Nanobody variants against a bacterial YdhG-like domain-containing protein

The starting design was a 118-residue nanobody (VHH) that sat against a bacterial YdhG-like domain-containing protein, using all three CDR loops and part of its framework.

Starting nanobody: QVQLQESGGGLVQAGGSLRLSCAASGTISTFLFAGWYRQAPGKERELVAGIFFPYYTNYADSVKSRFTISRDNAKNTVYLQMNSLKPEDTAVYYCAADLYGSGATDYWGQGTQVTVSS

Target, possibly one domain of the full protein: MTAAATPSASGSSASTASSTPPDIDAYIAGRPAEVRELLQQLRERIHAAVPDAGETIKYGMPTFELPNGYRMYFAAWAKHVGIYPVPRGGDDVEAALAEYRHAKDTVRFPLREPIPWELVDRIALLLAARRKS

The two are predicted to dock like this:
């Protein structure tokens, strides 16, 4: 007969190391209160525009997984919401995007101004229409 | 074809510093997003630091103010400066990147071991 001695169950969980939000809900909850509704609206607009879009977190950012295999990221910063990437579209959509475009394939919407929601829809559709080479 | 190669890991005493490097190689590589992740034994892989175009950064709370992520676009390299290292920073550190803003493929390095002795 063998005596089993297992007294060292050190259940000290120091697993507070993960600070990456596990999902978009957690990301939004971690933002300043004044932008949470806006971010939820952005999230809902993307899903309305691309109903089959999935959700995940990449690089600490809200990430949509589009049916064509591309990803769409968004993030809230101190003074703007960024959407990445935003490829070039036709002349009319580019005219509408012009004041919001920044460095290569990035779009910024200032938090001090109303979000142009119809333009957000067009961005989502533009991304969902991309073909992989 | 793009490959990520980490370097700079090793053994260091608590309170010490290390600088990790992640170099992208291949025909054309432009980091849209890059990050350092780490995984300690028995734990899930976690984001440590991320860097986004154009120079926005994000840090895990446990490393904030001690670690700095940066990038050198001319060298296609991302760095993680780790100061005031603690034994709980011991892990394999992985570089990950989204290149060209494709959003379709994550590239990962092979990992580099960081061991912080007390």
């Amino acid at each position: 007969m063998t005596a089993a001695a297992t007294p060292s169950a050190s259940g000290s969980s120091a697993s507070t190391a993960s600070s990456t939000p596990p999902d978009i809900d957690a990301y939004i909850a971690g933002r300043p209160a004044e932008v949470r509704e806006l971010l939820q609206q952005l999230r809902e607009r993307i899903h309305a525009a691309v109903p089959d879009a999935g959700e995940t977190i990449k690089y600490g950012m809200p990430t949509f997984e589009l049916p064509n295999g591309y990803r769409m990221y968004f993030a809230a910063w101190a003074k703007h919401v960024g959407i990445y990437p935003v490829p070039r579209g036709g002349d009319d959509v580019e005219a509408a995007l012009a004041e919001y475009r920044h460095a290569k394939d990035t779009v910024r919407f200032p938090l001090r101004e109303p979000i142009p929601w119809e333009l957000v829809d067009r961005i989502a559709l533009l991304l969902a229409a991309r073909r992989k080479s | 074809q793009v490959q990520l190669q980490e370097s700079g890991g090793g053994l260091v005493q608590a309170g010490g510093s290390l600088r990790l490097s992640c170099a992208a190689s291949g025909t054309i590589s432009t980091f849209l997003f890059a990050g350092w992740y780490r995984q300690a034994p028995g734990k899930e892989r976690e984001l440590v630091a991320g860097i986004f175009f154009p120079y926005y950064t994000n840090y895990a709370d446990s490393v904030k103010s001690r670690f700095t992520i940066s990038r050198d676009n001319a060298k296609n390299t991302v760095y993680l400066q780790m100061n005031s290292l603690k034994p709980e920073d011991t892990a394999v550190y992985y570089c990950a990147a989204d290149l060209y803003g494709s959003g379709a493929t994550d590239y990962w390095g092979q990992g580099t071991q960081v061991t912080v002795s007390s």

All structures and effects described here were predicted by computation, and none was measured in the laboratory. Residues are numbered sequentially along each chain, not by an antibody scheme.

Target Tyr59 was surrounded by binder Phe33, Tyr37, Leu47, Phe52, Ala97, Asp98 and Asp106. CDR2 also reached target Trp77, His80 and Arg108, while CDR3 met target Lys58, Arg71 and Tyr73. Every change was made in the binder, and each variant was built on and compared with the baseline, the best design up to that point.

Variant 1. Changing Phe33 to Tyr in CDR1 was predicted to be deleterious. The phenylalanine had rested against target Tyr59, Met61, Tyr73 and Tyr84, and the variant could not be placed reliably. The added hydroxyl may have been hard to accommodate among these largely nonpolar side chains.

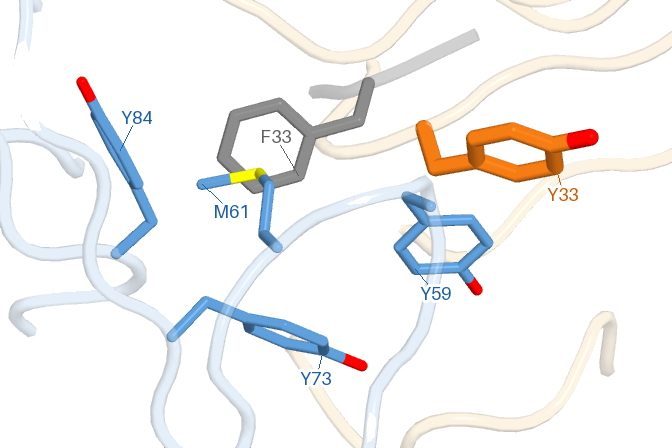
Phe33 to Tyr, with the old side chain in gray, the new one in orange, and target Tyr59, Met61, Tyr73 and Tyr84 in blue. Only one of the repeated predictions is pictured each time, with dashes for its possible hydrogen bonds; the text counts only contacts that most of the models share.

Variant 2. Asp106 to Asn in CDR3 had a negative predicted effect. The aspartate had formed salt bridges with target Lys58 and Arg71 and a hydrogen bond to target Tyr59. No dependable pose emerged for the variant, but asparagine has nearly the same shape without the charge, which suggested that the charge mattered.

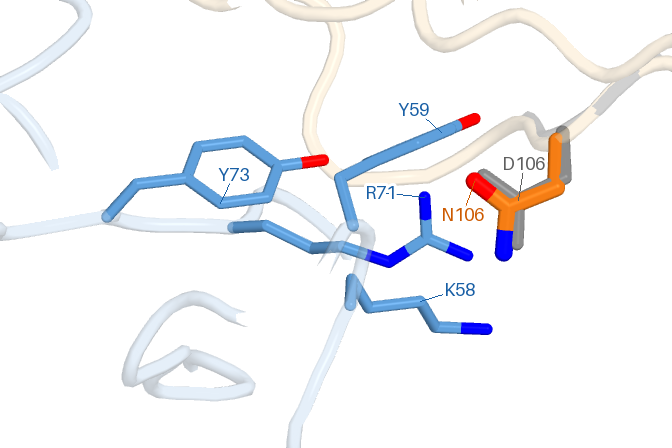
Asp106 to Asn, laid onto the earlier design's pose, with target Lys58, Tyr59, Arg71 and Tyr73.

Variant 3. Tyr56 to Asp in CDR2 was predicted to be beneficial, and this variant became the baseline. The tyrosine had lain against target Trp77, His80 and Arg108, hydrogen bonding to the histidine. Aspartate kept that bond and the tryptophan contact, and added a hydrogen bond to target Tyr84 and a salt bridge with target Arg108. Pairing the arginine with an acid plausibly drove the gain. The pose also shifted: the backbone of binder Phe53 bonded to target Thr106, while binder Phe33 left target Tyr73 and Tyr84, and binder Asp106 lost its bridge to target Lys58.

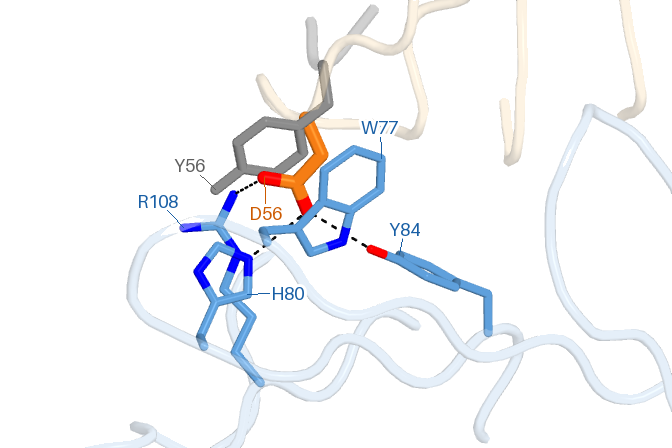
Tyr56 to Asp, with target Trp77, His80, Tyr84 and Arg108.

Variant 4. Thr57 to Leu in CDR2 and Asp106 to Met in CDR3 were together predicted to be deleterious. Position 57 only grazed target Trp77 with either residue. Methionine replaced a hydrogen bond to target Tyr59 with nonpolar contact, and binder Asp98 lost its hydrogen bond to target Tyr73. These polar losses seemed the likelier cause, although neither change was tested alone.

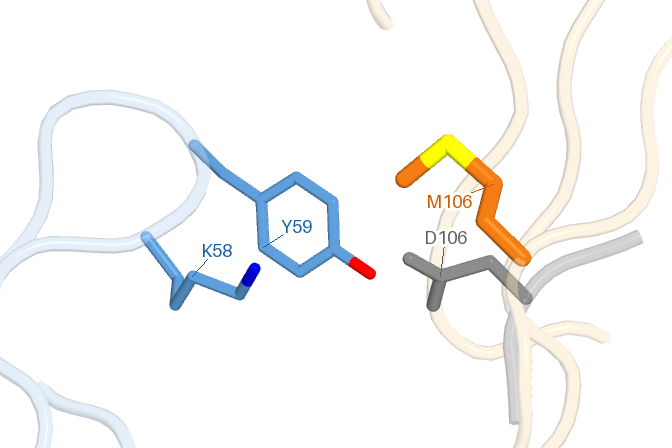
Asp106 to Met, with target Lys58 and Tyr59.

Variant 5. For Asp56 to Leu, the predicted effect was strongly negative, and the complex could not be modelled with confidence. Leucine is branched like aspartate, but could supply neither the hydrogen bonds to target His80 and Tyr84 nor the salt bridge to target Arg108. Filling the space was apparently not enough.

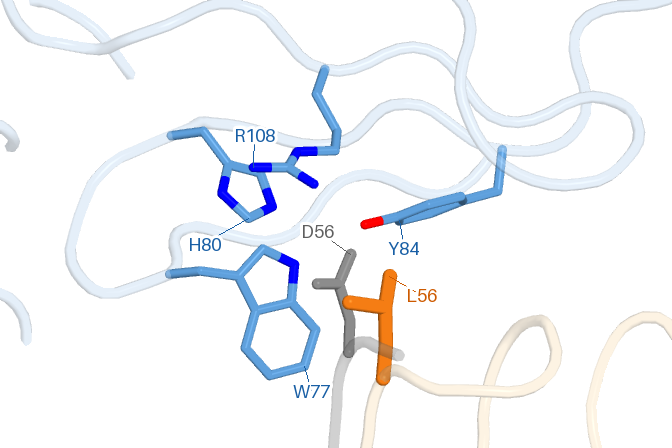
Asp56 to Leu, with target Trp77, His80, Tyr84 and Arg108.

Variant 6. Asn58 to Glu in CDR2 was predicted to be strongly deleterious. The asparagine had leaned on target Trp77, and the variant had no reliable pose. A longer, charged side chain may have fitted poorly beside the indole ring, where it could lose hydration without gaining a partner.

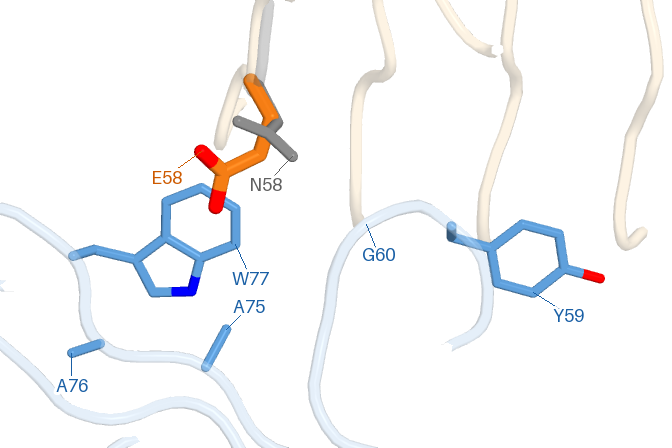
Asn58 to Glu, laid onto the earlier design's pose, with target Tyr59, Gly60 and Trp77.

Variant 7. The predicted effect of Gly103 to Pro in CDR3 was positive, and the change was carried forward. Glycine had only brushed target Arg71, whereas the proline ring settled against it. Salt bridges formed from binder Asp98 to target Arg71 and from binder Asp106 to target Lys58, and binder Tyr37 gained contact with target Tyr59. Because proline restricts the backbone, it may also have steadied the loop.

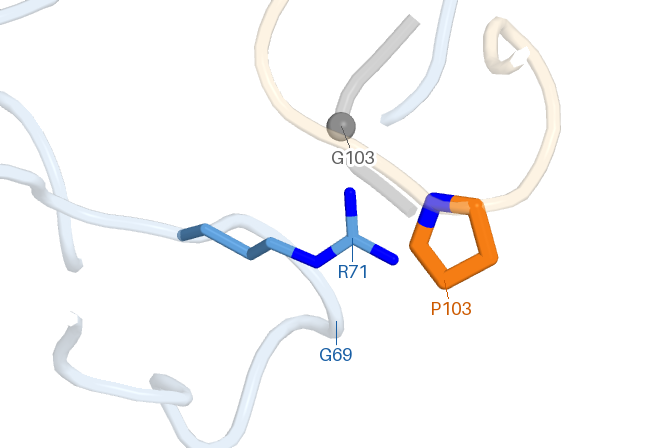
Gly103 to Pro, with the old binder laid onto the new pose beside target Gly69 and Arg71.

Variant 8. Combining Pro54 to Val in CDR2 with Asp98 to Tyr in CDR3 had a strongly negative predicted effect. The proline had contacted target His102 and Ala103, while the aspartate had hydrogen bonded to target Tyr59 and Tyr73 and paired with target Arg71. The variant's placement was uncertain. A loosened CDR2, a bulky ring in place of the acid, or both could have been responsible.

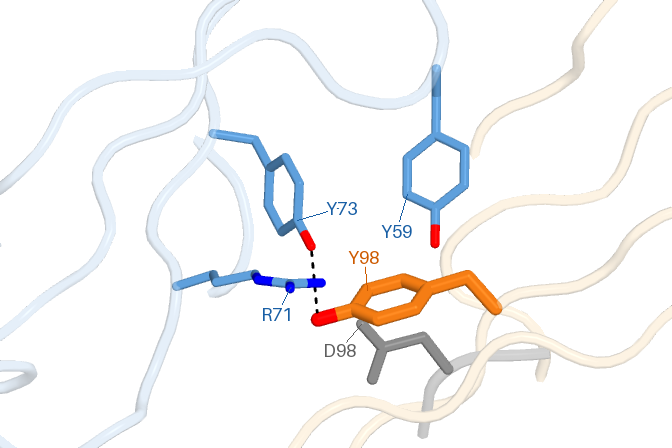
Asp98 to Tyr, with target Tyr59, Arg71 and Tyr73.

Variant 9. Phe33 to Tyr, made on the current baseline, was predicted to be deleterious. Either ring contacted target Tyr59, but with tyrosine, binder Tyr37, Leu47 and Phe52 all lost their packing against that residue. New contacts elsewhere, including binder Tyr100 with target Pro85 and Asp105, apparently did not make up for the disturbed cluster.

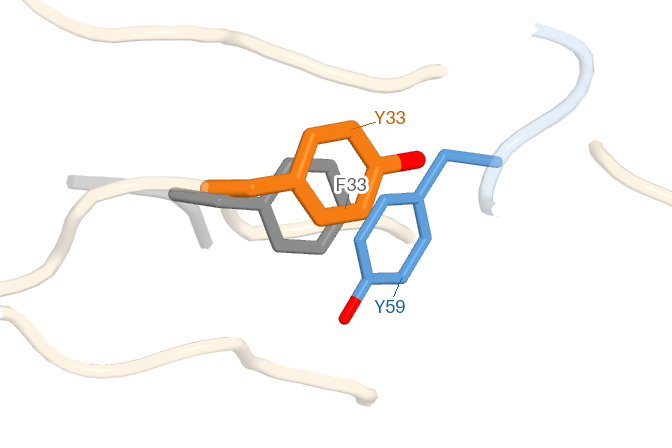
Phe33 to Tyr, with target Tyr59.

Variant 10. Asp98 to Glu was predicted to be neutral, so the baseline stood. The longer acid preserved the hydrogen bonds to target Tyr59 and Tyr73 and the salt bridge with target Arg71. Elsewhere, CDR3 gained packing but lost backbone hydrogen bonds to target Arg71 and Arg130, which seemed an even trade.

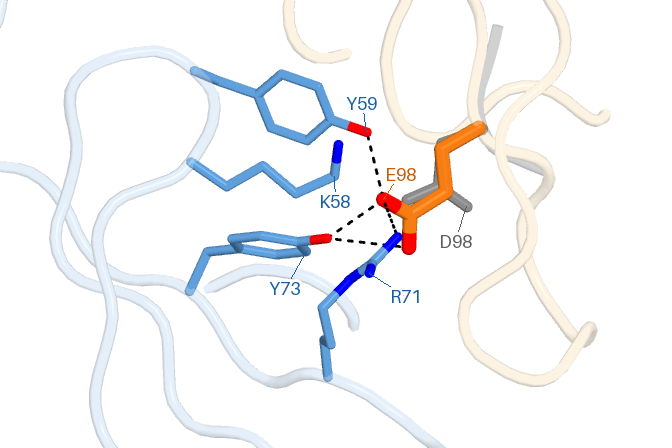
Asp98 to Glu, with target Lys58, Tyr59, Arg71 and Tyr73.

Variant 11. Tyr55 to Asp in CDR2 was predicted to be beneficial and entered the baseline. Both residues made only marginal contact with target Arg108, so the contacts did not explain the gain. Longer-range attraction between the acid and the arginine was one possibility.

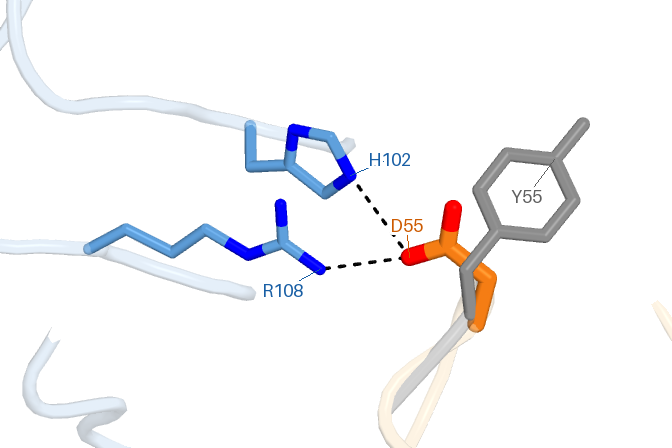
Tyr55 to Asp, with target His102 and Arg108.

Variant 12. Phe53 to Asp in CDR2 and Gly101 to Asp in CDR3 together had a positive predicted effect, and both were kept. Position 53 retained its backbone hydrogen bond to target Thr106, which needed no aromatic ring. Position 101 exchanged a backbone hydrogen bond with target Arg71 for a salt bridge with target Lys104. As the pose shifted, binder Tyr100 came against target Lys104 and Asp105, while binder Asp98 lost its hydrogen bond to target Tyr59 and its bridge to target Arg71. The new charge pair may have helped, but the two changes were not separated.

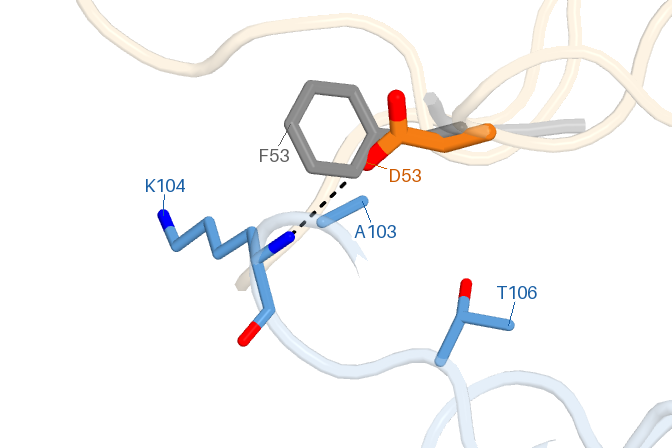
Phe53 to Asp, with target Ala103, Lys104 and Thr106.

Variant 13. Tyr100 to Ile in CDR3 was predicted to be deleterious. The tyrosine had spanned target Pro85, Lys104 and Asp105, whereas isoleucine reached only the last of these. The bridge from binder Asp101 to target Lys104 also disappeared, suggesting that the broad ring had helped to position the lysine.

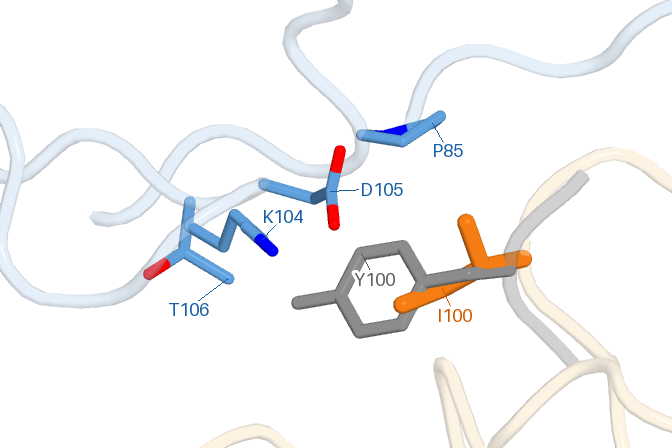
Tyr100 to Ile, with target Pro85, Lys104, Asp105 and Thr106.

Variant 14. Thr30 to Asp in CDR1, paired with Asp98 to Glu in CDR3, was predicted to be neutral, and neither was retained. Position 30 stayed at the fringe of target Lys104 without forming a salt bridge. In a shifted pose, the glutamate recovered the hydrogen bond to target Tyr59 and the bridge to target Arg71, but binder Tyr37 lost its packing against target Tyr59, perhaps offsetting them.

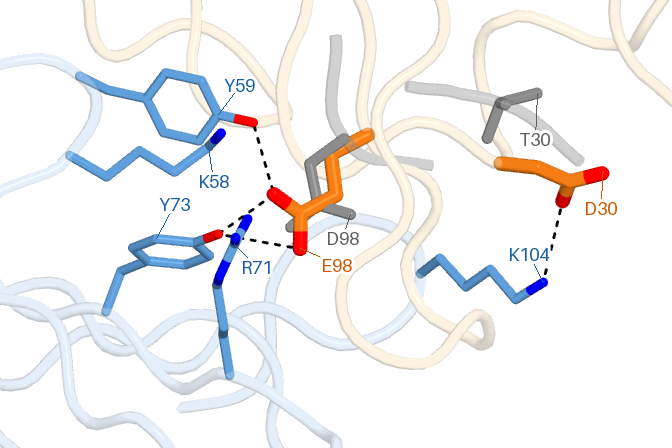
Asp98 to Glu and Thr30 to Asp, with target Lys58, Tyr59, Arg71, Tyr73 and Lys104.

Variant 15. With Asp106 to Ala, the predicted effect was negative. Alanine still touched target Tyr59, but gave up the hydrogen bond to it and the salt bridges with target Lys58 and Arg71. Like the asparagine variant, this pointed to a need for negative charge between the two basic residues.

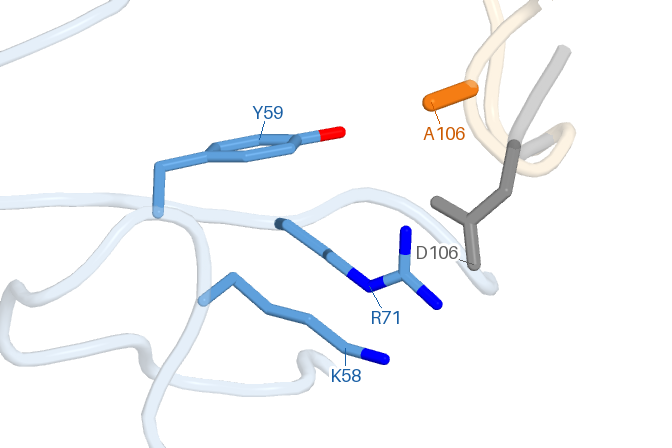
Asp106 to Ala, with target Lys58, Tyr59 and Arg71.

Variant 16. Asp55 to Lys together with Asp56 to Gly was predicted to be strongly deleterious. By this stage both aspartates formed salt bridges with target Arg108. Lysine found no stable partner and may have been repelled, while glycine kept only a glancing contact with target Trp77. The pose moved, and neighbouring binder Asp53 and Pro54 lost their contacts with target Thr106. How much each change contributed was unresolved.

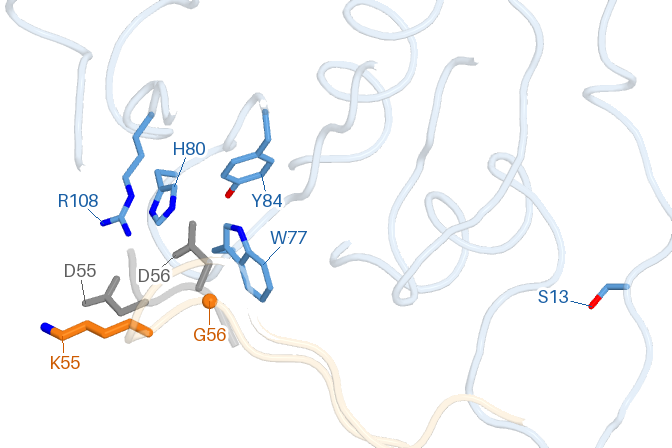
Asp56 to Gly and Asp55 to Lys, with target Trp77, His80, Tyr84 and Arg108.

Variant 17. Changing Asp55 to Tyr, the starting residue, had a negative predicted effect. The salt bridge with target Arg108 dwindled to a faint contact, and a regained bridge from binder Asp98 to target Arg71 apparently did not compensate. This supported a preference for an acid at position 55.

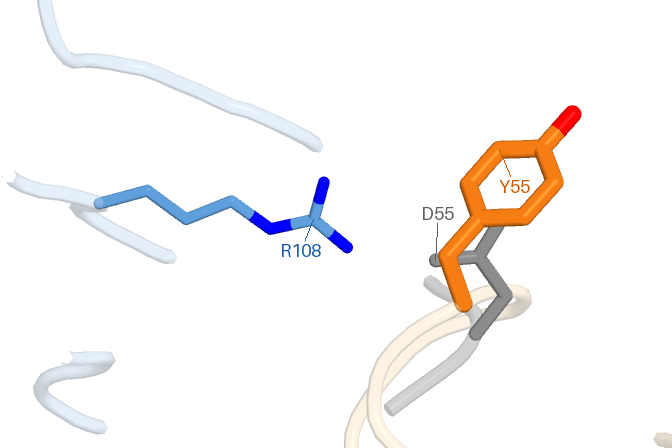
Asp55 to Tyr, with target Arg108.

The best design overall was variant 12, which carried Phe53 to Asp, Tyr55 to Asp, Tyr56 to Asp, Gly101 to Asp and Gly103 to Pro. Together these were predicted to be strongly beneficial relative to the start, and the interface was modelled with confidence.

Final nanobody: QVQLQESGGGLVQAGGSLRLSCAASGTISTFLFAGWYRQAPGKERELVAGIFDPDDTNYADSVKSRFTISRDNAKNTVYLQMNSLKPEDTAVYYCAADLYDSPATDYWGQGTQVTVSS

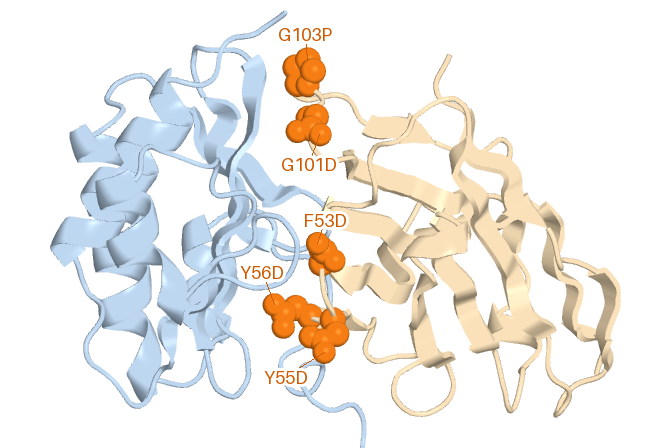
The whole final complex, with the target in pale blue, the binder in pale orange and the side chains that differ from the start as orange spheres.

Overall, the predictions favored a binder that enclosed target Tyr59 with aromatic and nonpolar side chains and met the surrounding basic residues with acids. Binder Phe33, Tyr37, Leu47 and Phe52 formed the enclosure, and binder Leu32 covered target Tyr73, Tyr84 and Pro85. The favored acids were binder Asp55 and Asp56 at target Arg108, the latter also bonding to target His80 and Tyr84, and binder Asp106 at target Lys58 and Arg71. Binder position 98 accepted either aspartate or glutamate, while binder Asp53 and Asp101 were supported only as a pair. In CDR3, the models preferred tyrosine to isoleucine at position 100 and proline to glycine at 103.

The predictions argued against adding a hydroxyl at binder position 33 or removing the negative charge at 55, 56 or 106. Acids were not favored everywhere: glutamate at position 58, beside target Trp77, was predicted to be strongly deleterious, and the variant with aspartate at position 30 was neutral. Negative charge was best supported where it could reach a target lysine or arginine and leave the packing around target Tyr59 intact.